# A minibinder for a Bro family antirepressor, mutation by mutation

The starting design is a three-helix minibinder of 67 residues, modelled against a Bro family antirepressor.

Target sequence: MANELQVFAEQEILGKDFKIYGSIENPLFLAKDVSDWIEHSKTSMMLNSIEEDEKLRETILTSGQNREMWFLTEDGMYEVLMQSRKPVAKEFKKQIKVIMKSIRKNGAYMTDVTLEKSNY

Starting design: MAEEIYRVLERRINELREVARNEEEEEVARELRRIAKEALKKGNIIMLILLKAFARRLIEEFKRQNQ

All structures and binding effects here are predicted by computation, and none is measured in a laboratory.

Helix 3 supplies most of the interface. Its I46, I49, L50 and F54 cover a hydrophobic surface that includes target F18, F29, L81 and I99, while its K52, R56 and R57 pair with an acidic patch formed by target E54, E74, D75 and E79. Helix 2 lies along target I99, S102 and Y109, and helix 1 rests against the loop carrying target I24 and E25.

Each variant adds two mutations to the baseline, the best design so far, so their separate effects can only be inferred.

## V to T at position 28, F to Y at position 54

Predicted affinity falls. Binder T28 gains a hydrogen bond to target S102 but leaves M100, and binder Y54 loses the phenylalanine's contacts with target M100 and V113. Both mutations bring a hydroxyl to a largely nonpolar surface, where shedding water may cost more than one hydrogen bond repays.

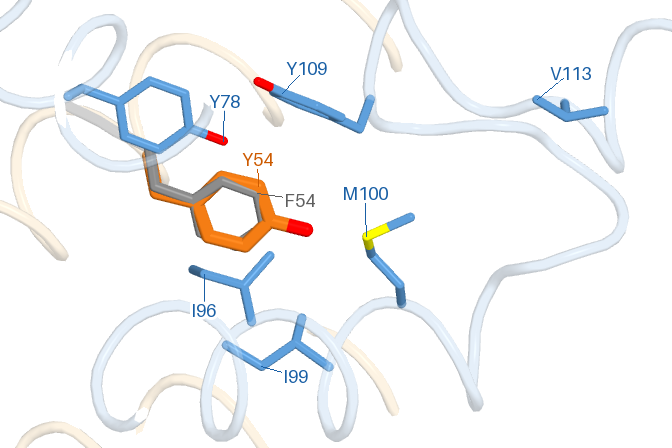
F to Y at position 54 near target Y78, I96 and I99, with the old side chain gray, the new one orange and target residues blue. These views use one predicted model apiece and draw its polar contacts as dashes; the discussion ignores those that don't recur across predictions.

## F to L at position 54, E to M at position 61

This variant ranks better and becomes the baseline. Binder L54 touches less than phenylalanine did, but remains nonpolar against target Y78 and I99. Binder M61 keeps the glutamate's contacts with target Y109 and V113 while removing a negative charge near target D112. Relief of that repulsion plausibly contributes.

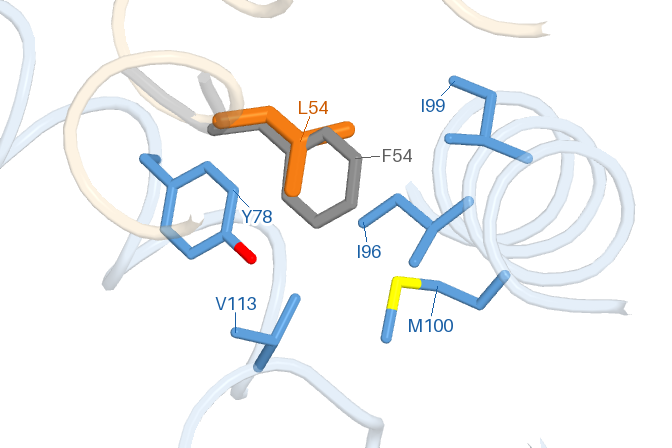
F to L at position 54, with target Y78, I99 and V113.

## R to L at position 57, Q to S at position 65

Predicted affinity falls sharply. Binder L57 still lies against target Y78 but cannot replace arginine's salt bridges to target E54 and E79, and the short S65 hardly reaches target Y109. Lost charge pairing is the likelier cost.

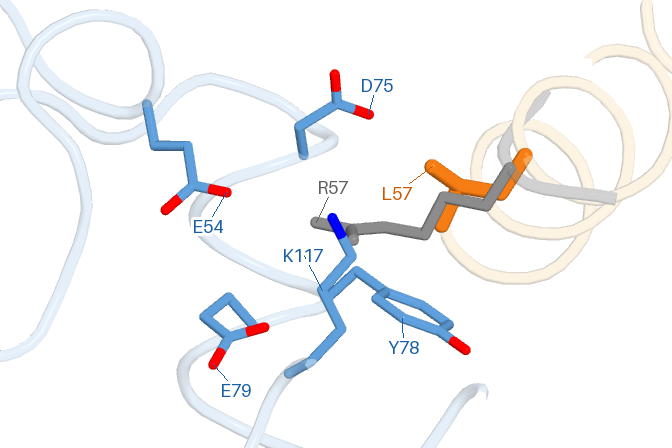
R to L at position 57, with target E54, Y78 and E79.

## E to Q at position 25, I to L at position 45

The ranking hardly moves, and the baseline stays. Binder Q25 gives up the hydrogen bond to target Y109. Binder L45 keeps its bond to target Q11, which runs through the backbone. New packing of binder L50 and L54 against target Y78 and I96, respectively, may offset the loss.

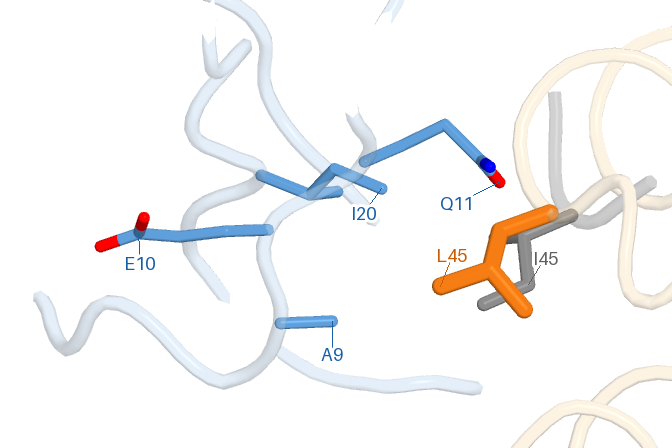
I to L at position 45, with target A9, Q11 and I20.

## I to R at position 46, L to K at position 50

The variant ranks far worse, and its placement on the target cannot be predicted reliably. In the baseline, binder I46 sits against target F18, I20 and W37, and binder L50 against target M77, L81 and F92. Burying two charges among these nonpolar groups probably disrupts the core of the interface.

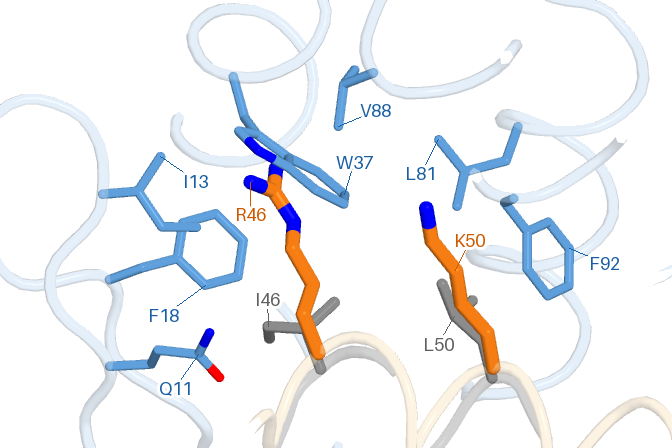
I to R at position 46 and L to K at position 50, laid onto the baseline pose near target F18, W37 and F92.

## E to Q at position 24, E to A at position 25

Here predicted affinity falls. Binder Q24 only grazes target S102, where glutamate made a backbone hydrogen bond, and binder A25 and F62 both lose target Y109. Helix 2 seems to loosen its hold on this part of the target.

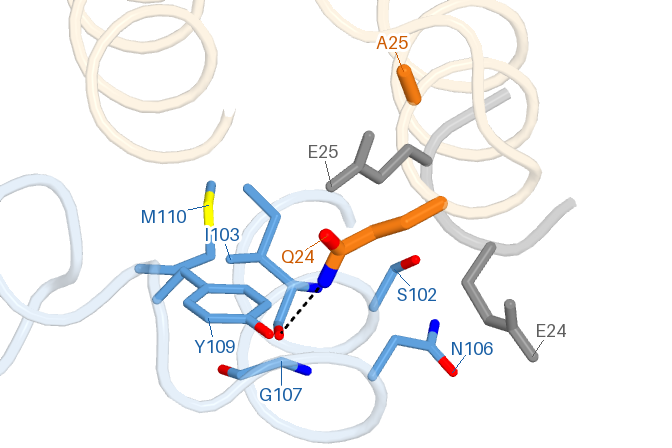
E to Q at position 24 and E to A at position 25, with target S102 and Y109.

## R to V at position 21, K to I at position 52

Predicted affinity is about level, so neither mutation is kept. Binder V21 loses a hydrogen bond to target Y109, and binder I52 gives up both the salt bridge to target E74 and the hydrogen bond to target I24's backbone. Gains elsewhere, including a salt bridge from binder R12 to target E25, may compensate.

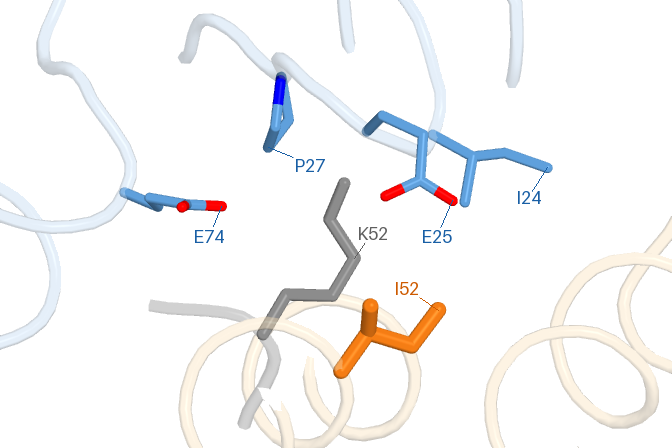
K to I at position 52, with target I24, E25 and E74.

## R to E at position 21, E to I at position 25

This pair ranks worse. Both old side chains formed hydrogen bonds to target Y109, and neither replacement holds a lasting contact. Binder E24 also leaves target S102. Earlier variants lost either bond to target Y109 without a net penalty, so losing both may be harder to absorb.

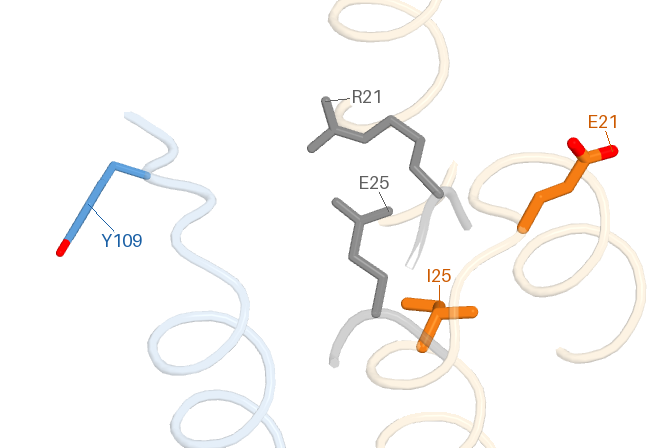
R to E at position 21 and E to I at position 25, with target Y109.

## R to N at position 57, Q to Y at position 65

Predicted affinity falls steeply. Binder N57 is polar but short and neutral, and the salt bridges to target E54 and E79 disappear. Binder Y65 leaves target Y109 and merely brushes N106. Polarity alone appears to be a poor substitute for arginine's charge and reach.

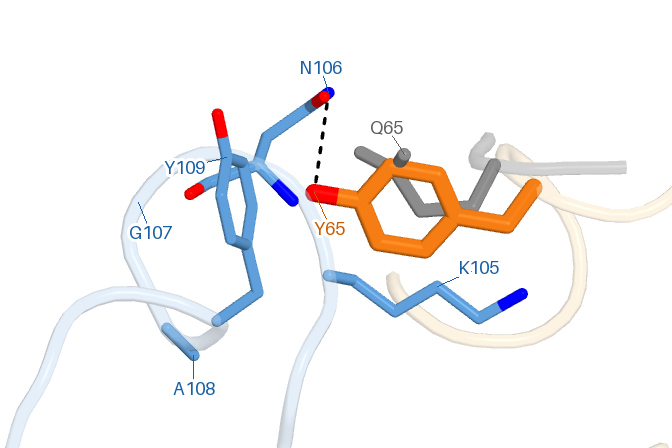
Q to Y at position 65, with target N106 and Y109.

## R to Q at position 21, E to M at position 31

The result ranks worse. Binder M31 settles against target V98 and I99, which glutamate scarcely reached. However, binder positions 21 and 25 lose their hydrogen bonds to target Y109, and binder E24 leaves target S102. The added hydrophobic contact apparently fails to cover these losses.

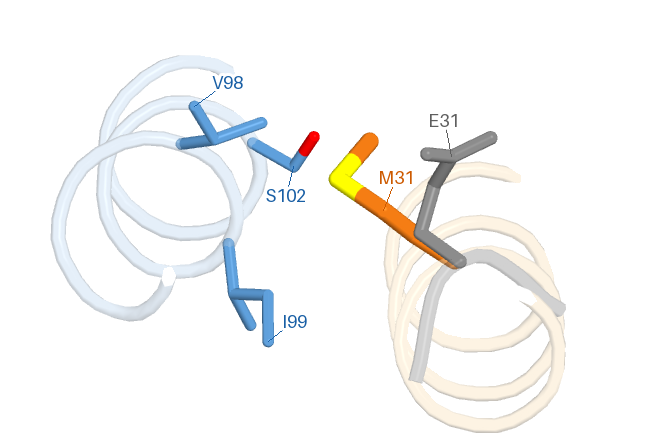
E to M at position 31, with target V98, I99 and S102.

## I to V at position 35, K to R at position 52

Predicted affinity rises, and both mutations enter the baseline. The smaller binder V35 keeps target Q95 and I99 but releases V98. Binder R52 retains the salt bridge to target E74 and now bonds to the backbone of target E25 as well as I24. Arginine's several hydrogen-bond donors may suit this loop, and a new bridge from binder R56 to target E74 could also help.

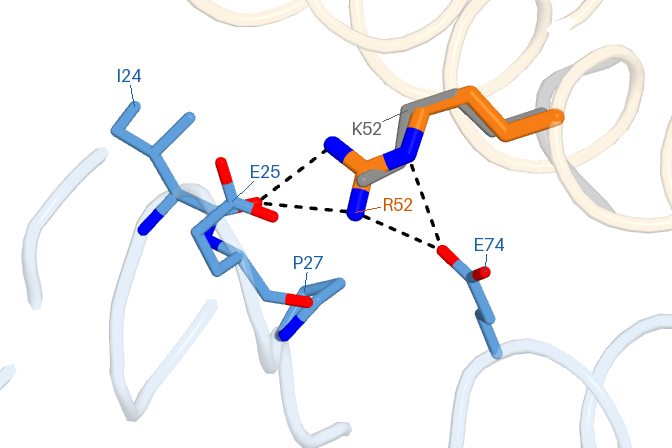
K to R at position 52, with target I24, E25 and E74.

## L to K at position 32, L to N at position 50

This variant ranks far worse and yields no dependable model of the complex. Binder L32 had covered target I99, and binder L50 target M77, L81 and F92. For a second time, a polar residue at position 50 accompanies a collapse, suggesting that this site needs a hydrophobic side chain, although the charge at position 32 may share the blame.

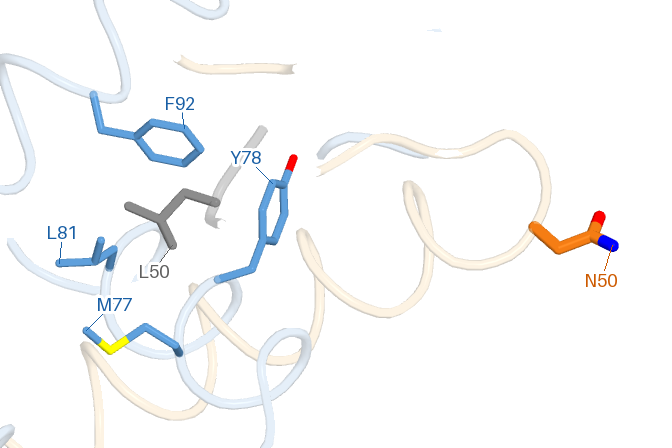
L to N at position 50, laid onto the baseline pose near target M77, L81 and F92.

## E to Y at position 25, I to W at position 46

With these two aromatics, predicted affinity falls. Binder Y25 trades the hydrogen bond to target Y109 for contact with I103. Binder W46 keeps the backbone bond to target Q11 and reaches W37, L81 and V88, but leaves F18. Its bulk may unsettle the fit, since binder N44 also loses its bond to target Q11.

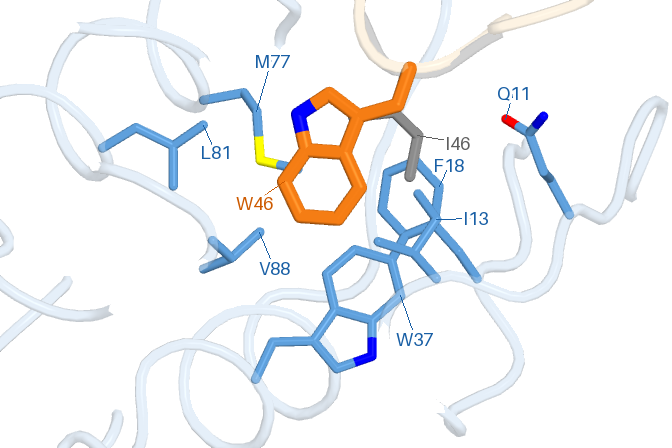
I to W at position 46, with target F18, W37, L81 and V88.

## V to S at position 28, R to M at position 52

The variant ranks far worse. Binder S28 swaps nonpolar contact with target I103 for hydrogen bonds to target S102 and the I99 backbone. Binder M52 touches target I24 but loses arginine's salt bridge and hydrogen bonds. An earlier variant tolerated isoleucine at position 52, so serine may bear much of the cost, though the baselines differ.

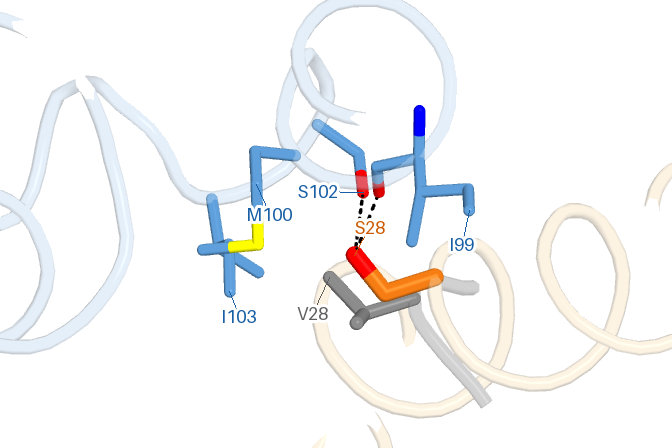
V to S at position 28, with target I99, S102 and I103.

## R to I at position 57, R to Y at position 64

Predicted affinity falls. Binder I57 keeps target Y78 but forfeits salt bridges to target E54, D75 and E79, while binder Y64 loses the bridge to target D112. Removing two positive charges probably weakens the match to this acidic surface.

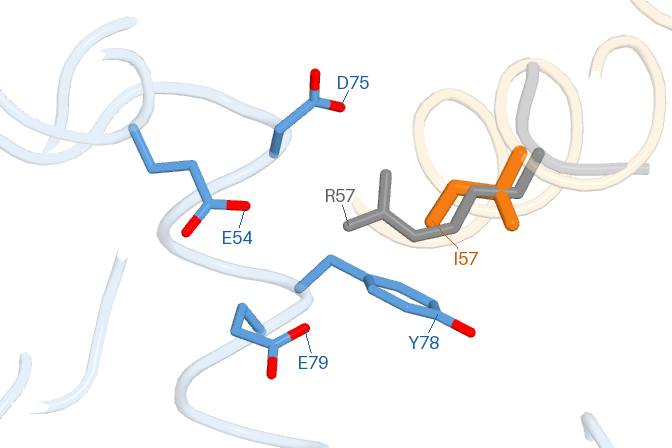
R to I at position 57, with target E54, D75, Y78 and E79.

## E to F at position 24, R to M at position 57

A large fall in predicted affinity follows. Binder F24 spreads over target I103, N106, Y109 and M110, but the hydrogen bonds from binder positions 24 and 25 are lost. Binder M57 retains only target Y78. Length without charge seems insufficient at position 57, even with extra packing elsewhere.

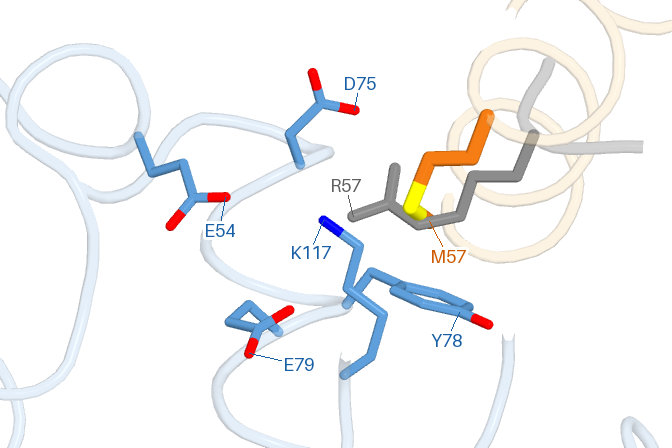
R to M at position 57, with target E54, D75, Y78 and E79.

## A to R at position 53, Q to L at position 65

This variant ranks better and is the new baseline. Where alanine touched only target Y78, binder R53 also lies along target E74 and forms a salt bridge with D75. Binder L65 keeps target Y109 and adds A108. Both suit their surroundings, which may outweigh the salt bridges lost by binder R11 and R12.

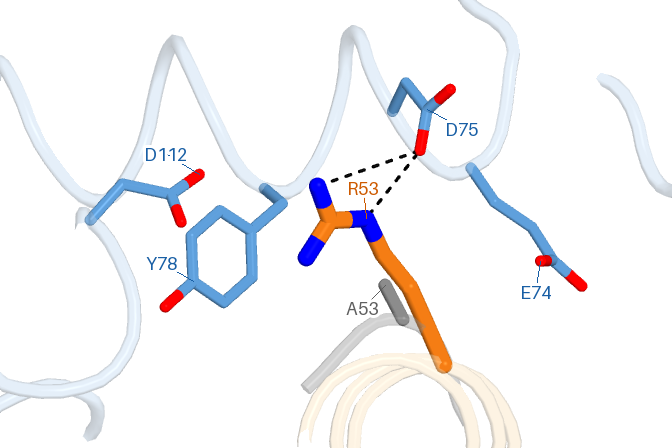
A to R at position 53, with target E74, D75 and Y78.

## E to R at position 4, L to A at position 51

Predicted affinity falls a long way. Binder R4 makes fuller contact with target I24, and binder A51 loses only a glancing touch on target I99, so the direct contacts explain little. Binder E24 and E25 do lose their hydrogen bonds to the target, perhaps because L51 helps hold the binder's helices in place.

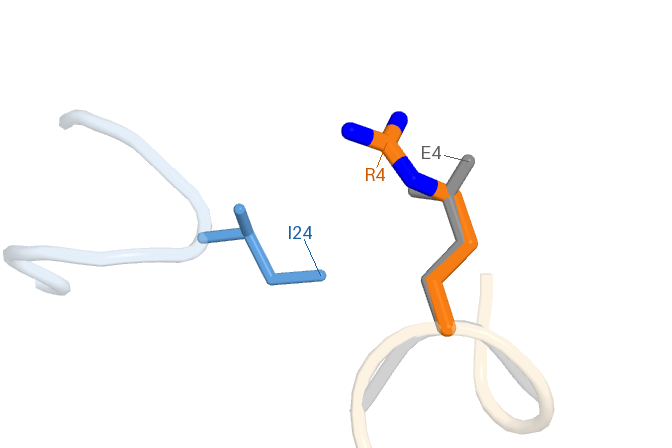
E to R at position 4, with target I24.

## The final design and what the target wants

The best design carries V35, R52, R53, L54, M61 and L65 as its mutations. It ranks far better than the start, and its interface is predicted with confidence.

Final design: MAEEIYRVLERRINELREVARNEEEEEVARELRRVAKEALKKGNIIMLILLRRLARRLIEMFKRLNQ

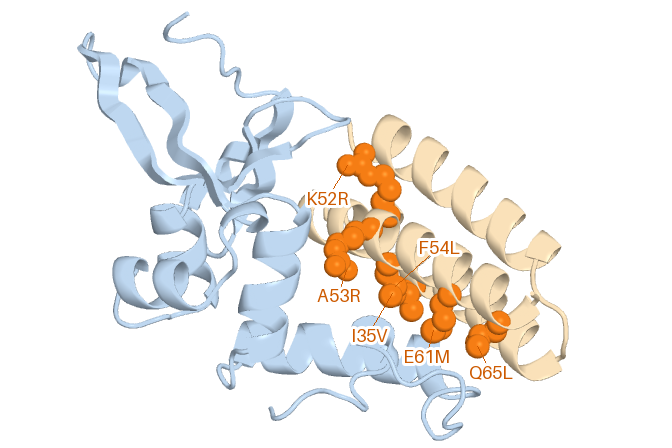
The final complex, with the target pale blue, the binder pale orange and side chains that differ from the start as orange spheres.

The predictions favor a hydrophobic core of moderately sized side chains. Binder I46, I49 and L50 cover the surface around target F18, F29 and L81. Binder L32, V35 and L54 surround target I99, and binder V28 meets target I103. Near the end of helix 3, nonpolar M61 and L65 suit target Y109.

Beside that core, the predictions favor long, positive side chains. Binder R52, R53 and R56 pair with target E74 and D75, and binder R57 pairs with target D112 in the final model. Every variant that replaces R57 ranks worse or far worse. At the edges, hydrogen bonds from binder positions 44 to 46 to target Q11, and from binder E24 and E25 to target S102 and Y109, appear worth keeping.

With the caution that all mutations come in pairs, the predictions argue against polar or charged residues at binder positions 28, 32, 46 and 50, a neutral residue at 57, a shortened side chain at 51, and added bulk that gains packing at the expense of existing hydrogen bonds.